Interviewer: The target is a DUF3136 domain-containing protein from Cyanophyceae, with this sequence: MSVPSNQRPTADRSRDLPDLDEHYGSYCRAMRMLVREGKSLKTVQQTVCWQQLARLHDCRPARYQEPDALYLRLCREGGAAGGAAAKR

The starting design is a 94-residue minibinder: NEKKKIKEKLIKLIKIEKKIKKIIKKNGPESREEYKELFKIFLEAIDLAEDIYDLIERKREEDEEEEEEELEEIKDLVRKIFISFQFELPDFFQ

In silico complex, binder last:
Amino acid sequence: MSVPSNQRPTADRSRDLPDLDEHYGSYCRAMRMLVREGKSLKTVQQTVCWQQLARLHDCRPARYQEPDALYLRLCREGGAAGGAAAKR
Amino acid sequence: NEKKKIKEKLIKLIKIEKKIKKIIKKNGPESREEYKELFKIFLEAIDLAEDIYDLIERKREEDEEEEEEELEEIKDLVRKIFISFQFELPDFFQ
């Protein structure tokens, strides 16, 4: 009699890395859209894209930016923090 | 031509909304295949929403005043769909 093995072939996947990069791009774009809509940091923190960006950062911190830093960078790029004061 | 592109992408986004609403109604994906499908169409919806926004902004810059109301209605619908997905789905992606 044998104990069941949980092993599925190749649980660890280098092929998952290209998918992660593409997904990261999509989530960054989603955060950019939320920032452009004027959503606060607290509000953005409740979204799917925040959850997934945080997961990606935890998984590969050198490759995927921390979500807080990404939010601030996106605000700076779009002028969202001062966008309400724009002339046009 | 740009307006036709916008409407084609909007139709795809609405189809995704219908699929996601069915999943929400039954309280989440019920199989691994359905979970993979949810993940895939959610990501596609982000890309569609951004594409529609970009096309609308491009058309506005070229613009004709009259289509502004229709473009704004489309933008509002896309925003509603995008925001709904970001806030109503987190429990299913955990």

How does it sit on the target?

Designer: The structures and the shifts in binding are all computed, not measured. The binder's second helix runs along the target helix bearing His23, Tyr27, Ala30 and Met33, with acidic side chains meeting the target's Arg29 and Arg32. From the binder's third helix, Phe82 rests against target Ala30, Met33 and Leu34, while Gln86 hydrogen-bonds to the target backbone at Val48 and Cys49. This design is our first reference, meaning the best so far, on which each candidate is built and against which it is judged.

Interviewer: What happens with F42Y and P90K?

Designer: Computed binding goes up, and both changes enter the reference. Binder Tyr42 keeps the old ring's contacts with target Tyr27 and Val48. Binder Lys90 leaves proline's place against target Thr47 and Val48, using its longer reach to meet Gln51 and hydrogen-bond to Gln46. Either change could be responsible.

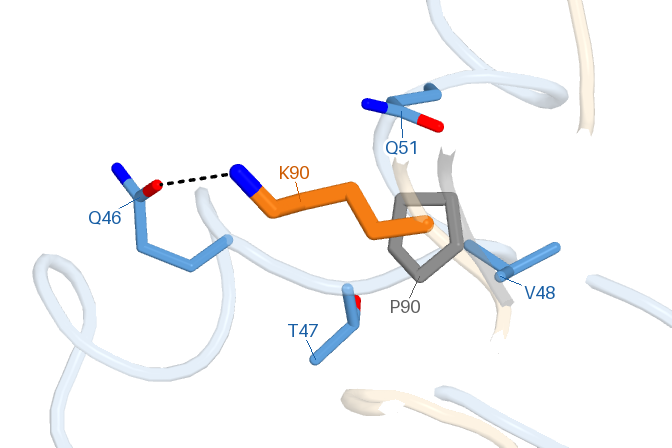
P90K beside target Gln46, Thr47, Val48 and Gln51, with the old side chain gray, the new one orange and target residues blue. Each close-up shows one of several predicted models, with close polar atoms joined by dashes; the text counts only contacts that most of the models share.

Interviewer: And I46V with F87L?

Designer: Predicted binding stays about level, so the reference stands. The smaller binder Val46 keeps target Ala30 but loses Ser26, and binder Leu87 keeps target Gln46 but loses Thr43 and Thr47. A new contact between binder Ile83 and target Lys39 may compensate.

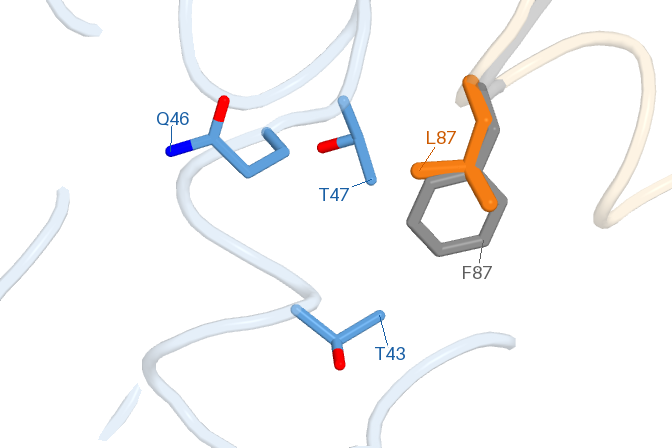
F87L with target Thr43, Gln46 and Thr47.

Interviewer: What about I83L alone?

Designer: This candidate outperforms the reference in silico and replaces it. Isoleucine only grazes target Leu34 and Lys39, whereas leucine settles against Lys39, in a loop. Moving the branch farther from the binder's backbone probably suits the shape of that spot.

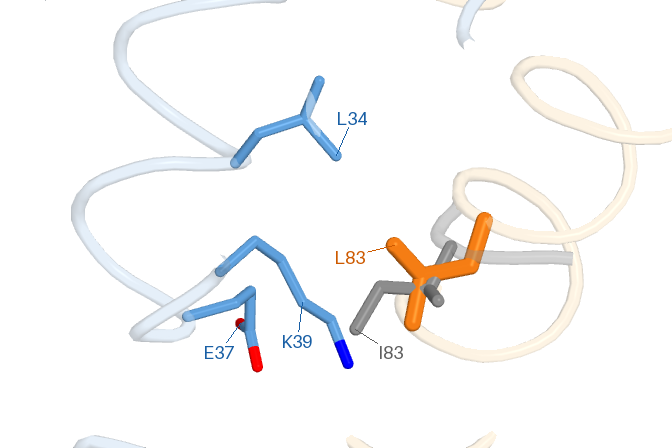
I83L near target Leu34, Glu37 and Lys39.

Interviewer: How do Y35F and Q94N fare?

Designer: They lower computed binding and are dropped. Neither ring at binder position 35 has a lasting contact with the target. At the binder's tip, glutamine brushes target Arg55, and asparagine brushes Gln51 and Arg55. Such faint contacts don't explain the loss.

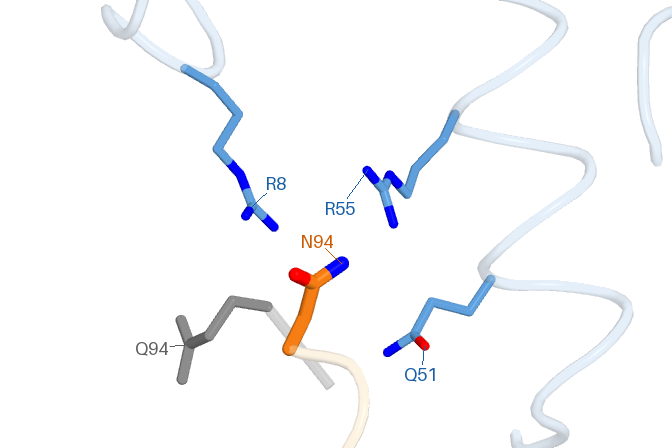
Q94N with target Arg8, Gln51 and Arg55.

Interviewer: Take K75R together with Q86E.

Designer: Computed binding rises, making this the reference. Binder position 75 stays off the interface. Binder Glu86 keeps glutamine's contacts and restores a hydrogen bond to the backbone of target Val48, missing since the first candidate. A carboxylate is a good acceptor for backbone amides, which may explain the gain, though the changes aren't separated. Binder Ala49 also gains contact with target Met33.

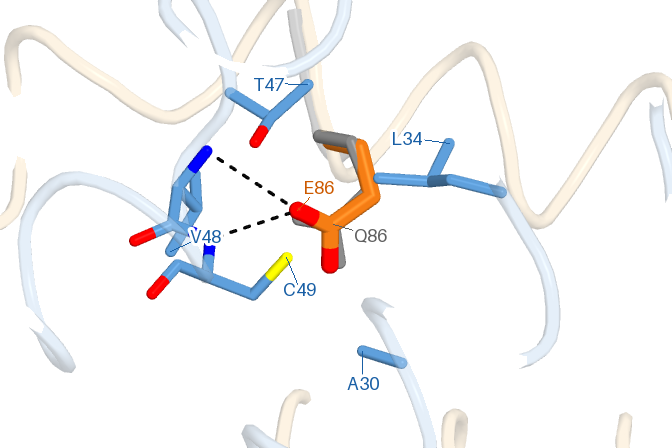
Q86E beside target Thr47, Val48 and Cys49.

Interviewer: What does K26E with I46V do?

Designer: It underperforms badly in silico, and neither change is kept. Binder position 26, in the first helix, has no stable target contact either way. Binder Val46 trades target Ser26 for Arg29 while keeping Ala30, and binder Phe39 and Ala49 lose target His23 and Met33, respectively. Since valine is tolerated in an earlier pairing, it can't simply take the blame.

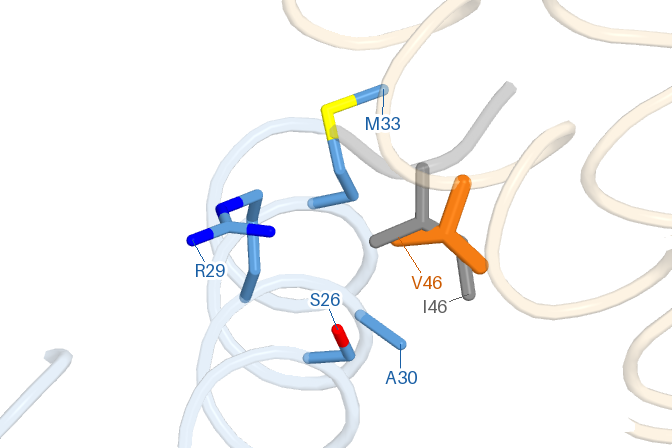
I46V among target Ser26, Arg29, Ala30 and Met33.

Interviewer: And Y42V with E86D?

Designer: Computed binding falls steeply, so the reference holds. No reliable pose emerges, leaving the new contacts unknown. Valine removes the binder ring that lies against target Tyr27 and Val48, and aspartate may be too short to reach the target backbone at Val48 and Cys49. Either could matter.

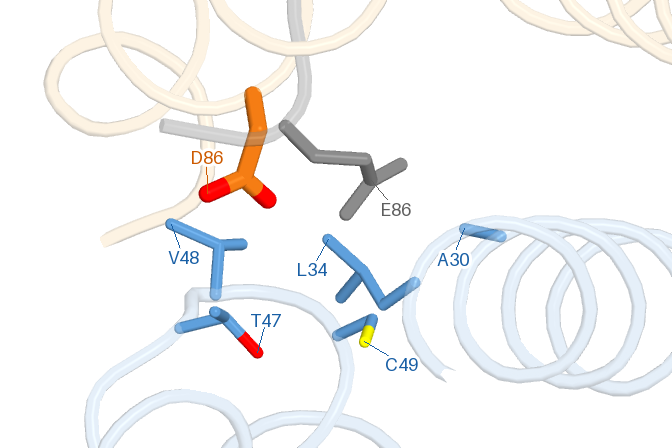
E86D with target Thr47, Val48 and Cys49.

Interviewer: How about Y53N and L89I?

Designer: That pair underperforms in silico and is set aside. Binder Tyr53 covers target Met33 and hydrogen-bonds to Glu37, while the short asparagine only skims Met33. Binder position 89 hardly reaches target Val48 with either side chain, so losing tyrosine is the likelier cause.

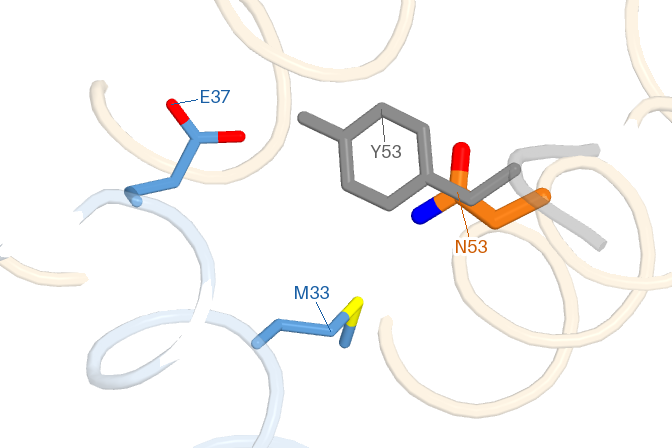
Y53N beside target Met33 and Glu37.

Interviewer: What comes of F82L plus F93D?

Designer: A large drop in computed binding, and neither is carried forward. In the reference, binder Phe82 lies against target Ala30, Met33 and Leu34, and binder Phe93 against target Val48. The candidate can't be placed with confidence, so lost hydrophobic packing is only a plausible reason.

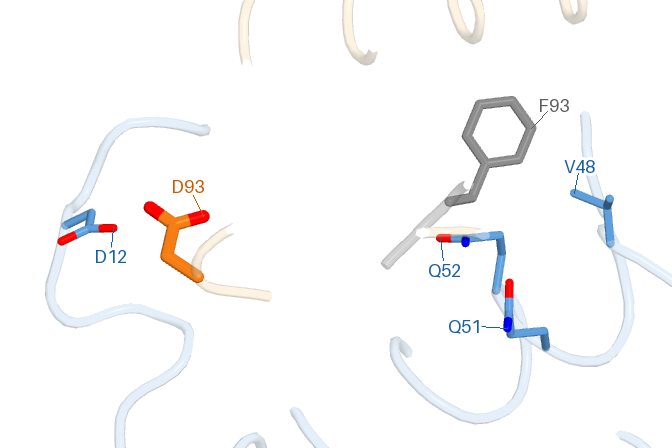
F93D laid onto the earlier design's pose, with target Asp12, Val48, Gln51 and Gln52.

Interviewer: Suppose E50M comes with E86Q.

Designer: Computed binding goes down, and both glutamates stay. Binder Met50 still touches target Arg29 and Met33 but cannot form the salt bridges to Arg29 and Arg32, although binder Asp51 and Asp54 now pair with that Arg29. Binder Gln86 loses the side-chain hydrogen bond to the backbone of target Val48. This candidate alone can't tell us which loss counts.

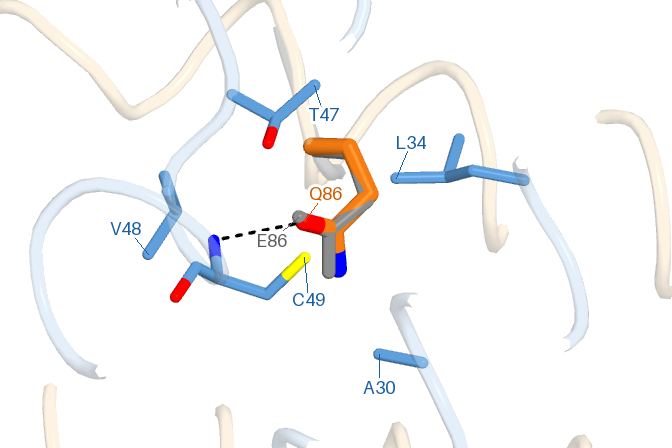
E86Q near target Thr47, Val48 and Cys49.

Interviewer: What does Y42F do by itself?

Designer: It underperforms in silico, so binder Tyr42 remains. Both rings contact target Tyr27 and Val48. This isolates the hydroxyl as helpful in the predictions, though the contacts don't show why.

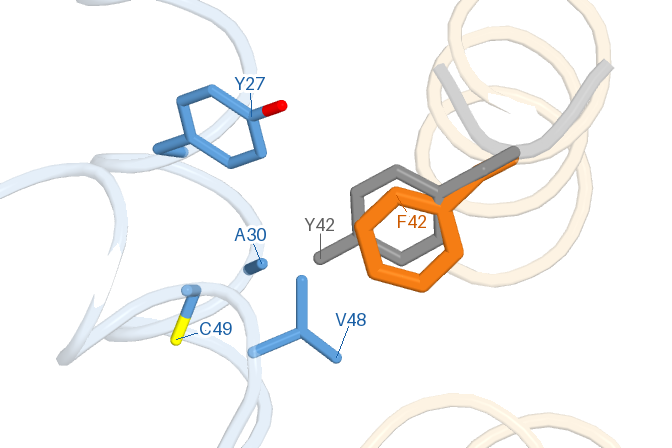
Y42F with target Tyr27, Ala30, Val48 and Cys49.

Interviewer: And D47W with F82M?

Designer: Predicted binding is far weaker, and the pair is discarded. Binder Trp47 hydrogen-bonds to target Ser26 and leans on Arg29, but gives up aspartate's salt bridge there. Binder Met82 makes no lasting contact with the patch that phenylalanine covers, perhaps because a flexible chain replaces a broad ring poorly. Binder Glu50 also loses target Arg32 and Met33, so the damage may have several sources.

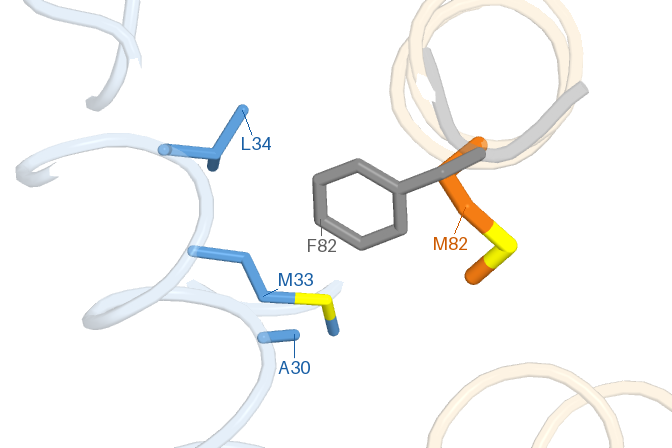
F82M beside target Ala30, Met33 and Leu34.

Interviewer: What about Y35F on its own?

Designer: Computed binding is essentially unchanged, and the reference stays. Neither ring engages the target steadily. That points toward Q94N in the earlier pairing, although the reference has changed since.

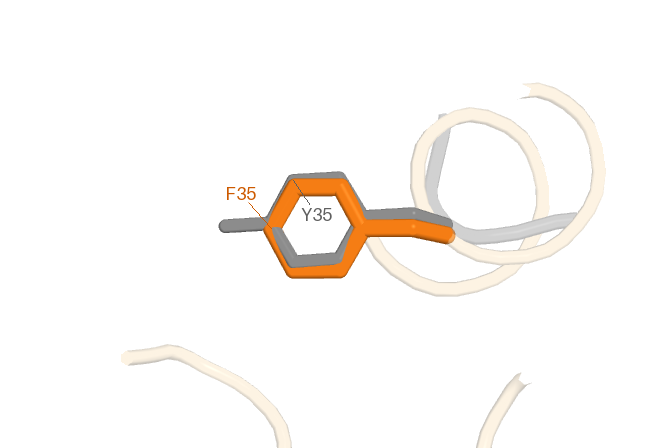
Y35F, with no target residue close enough to draw.

Interviewer: How do L43K and I46F perform?

Designer: They underperform in silico and aren't kept. Binder Leu43 nestles against target His23 and Tyr27, whereas lysine shifts to Glu22 and brings its positive charge near Arg29, where repulsion is plausible. The bulkier binder Phe46 keeps target Ala30 and exchanges Ser26 for Arg29 and Met33. Its own effect is unresolved.

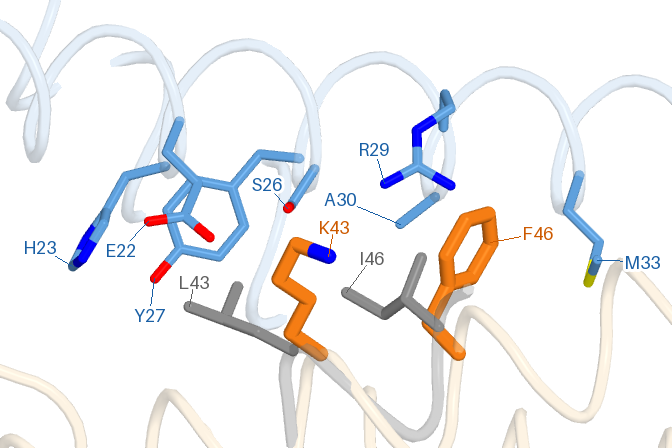
I46F and L43K with target Glu22, His23, Ser26, Tyr27, Arg29, Ala30 and Met33.

Interviewer: And E88T?

Designer: It makes no appreciable difference in silico, so the binder keeps Glu88. Although this position is on the third helix, neither side chain holds a contact with the target, which fits the result.

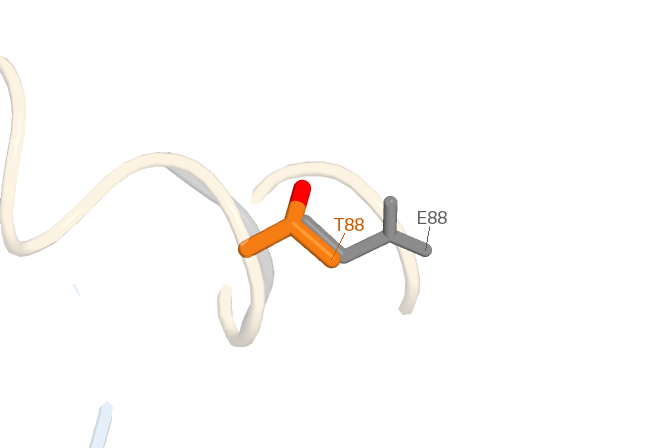
E88T, with no target residue near enough to show.

Interviewer: What happens with F82Y?

Designer: Computed binding drops sharply, and binder Phe82 stays. Tyrosine keeps the contacts with target Ala30, Met33 and Leu34, and even adds hydrogen bonds to the backbone of Ala30 and Leu34. The contacts alone don't explain the drop. Perhaps fitting a hydroxyl into this nonpolar patch, away from water, costs more than those bonds return.

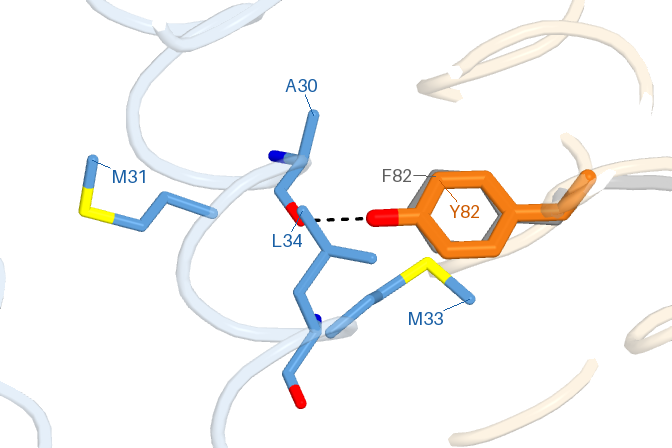
F82Y among target Ala30, Met31, Met33 and Leu34.

Interviewer: What about F93D alone?

Designer: It underperforms in silico and is left out. Phenylalanine, in the binder's closing loop, touches target Val48 and makes a backbone hydrogen bond to Arg55. Aspartate instead hydrogen-bonds to target Gln52 and forms a salt bridge with Arg55, apparently a poor trade for nonpolar packing. The loss is smaller than with F82L alongside, suggesting that F82L does harm too.

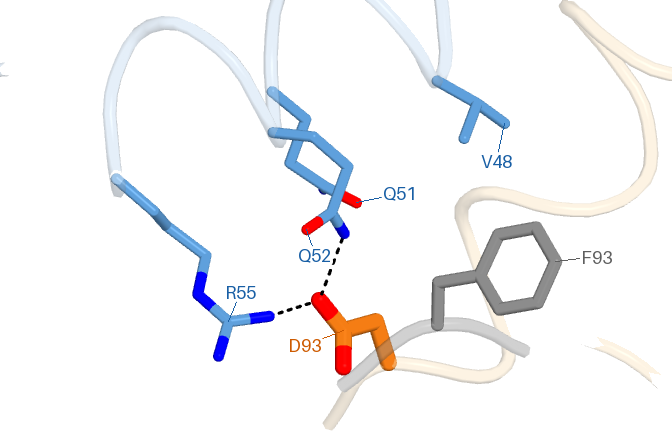
F93D with target Val48, Gln51, Gln52 and Arg55.

Interviewer: And E50K with F85L?

Designer: Computed binding holds about steady, leaving the reference in place. Binder Lys50 still lies against target Arg29 and Met33, without the salt bridges to Arg29 and Arg32. Binder position 85 only brushes target Val48 either way. Unless the changes offset each other, those bridges seem dispensable, which points toward E86Q as the trouble in its pairing with E50M.

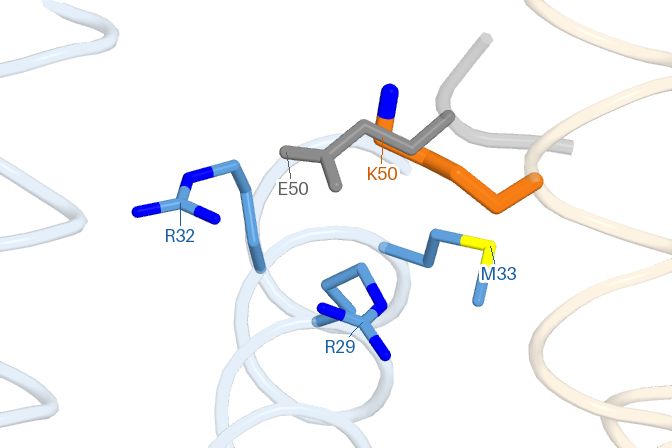
E50K beside target Arg29, Arg32 and Met33.

Interviewer: Which design comes out best overall?

Designer: The one carrying F42Y, K75R, I83L, Q86E and P90K. It far outperforms the start in silico, and its interface is predicted with confidence. Its sequence is: NEKKKIKEKLIKLIKIEKKIKKIIKKNGPESREEYKELFKIYLEAIDLAEDIYDLIERKREEDEEEEEEELEEIRDLVRKIFLSFEFELKDFFQ

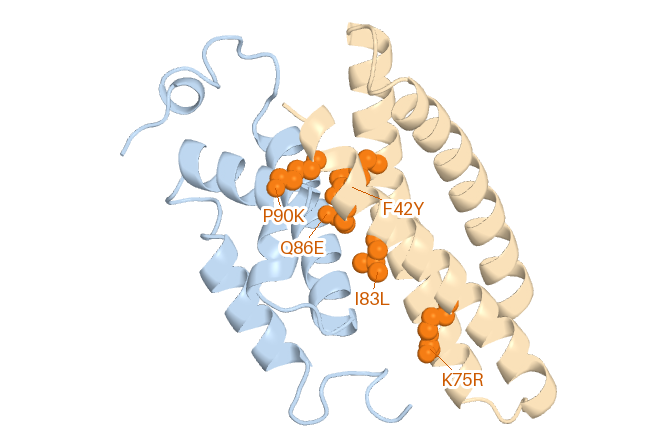
The whole final complex, with the target pale blue, the binder pale orange and side chains that differ from the start as orange spheres.

Interviewer: So what does this target want from a binder?

Designer: The predictions favor well-fitted nonpolar packing with selected hydrogen bonds. Single changes support binder Phe82 on target Ala30, Met33 and Leu34, binder Tyr42 on target Tyr27 and Val48, binder Leu83 on target Lys39, and binder Phe93 on target Val48. Paired changes suggest, less firmly, binder Glu86 to reach the target backbone at Val48 and Cys49, binder Tyr53 to span target Met33 and Glu37, and a nonpolar binder Leu43. The binder's Lys90 and Arg75 come along without separate evidence.

The predictions disfavor a hydroxyl on the binder's ring at 82 and aspartate at 93, and probably shorter side chains at 53, 82 or 86 and a positive charge at 43. Binder positions 35, 50, 85 and 88 look more forgiving. Avoid assuming that a new hydrogen bond or salt bridge will pay for disturbing a hydrophobic contact.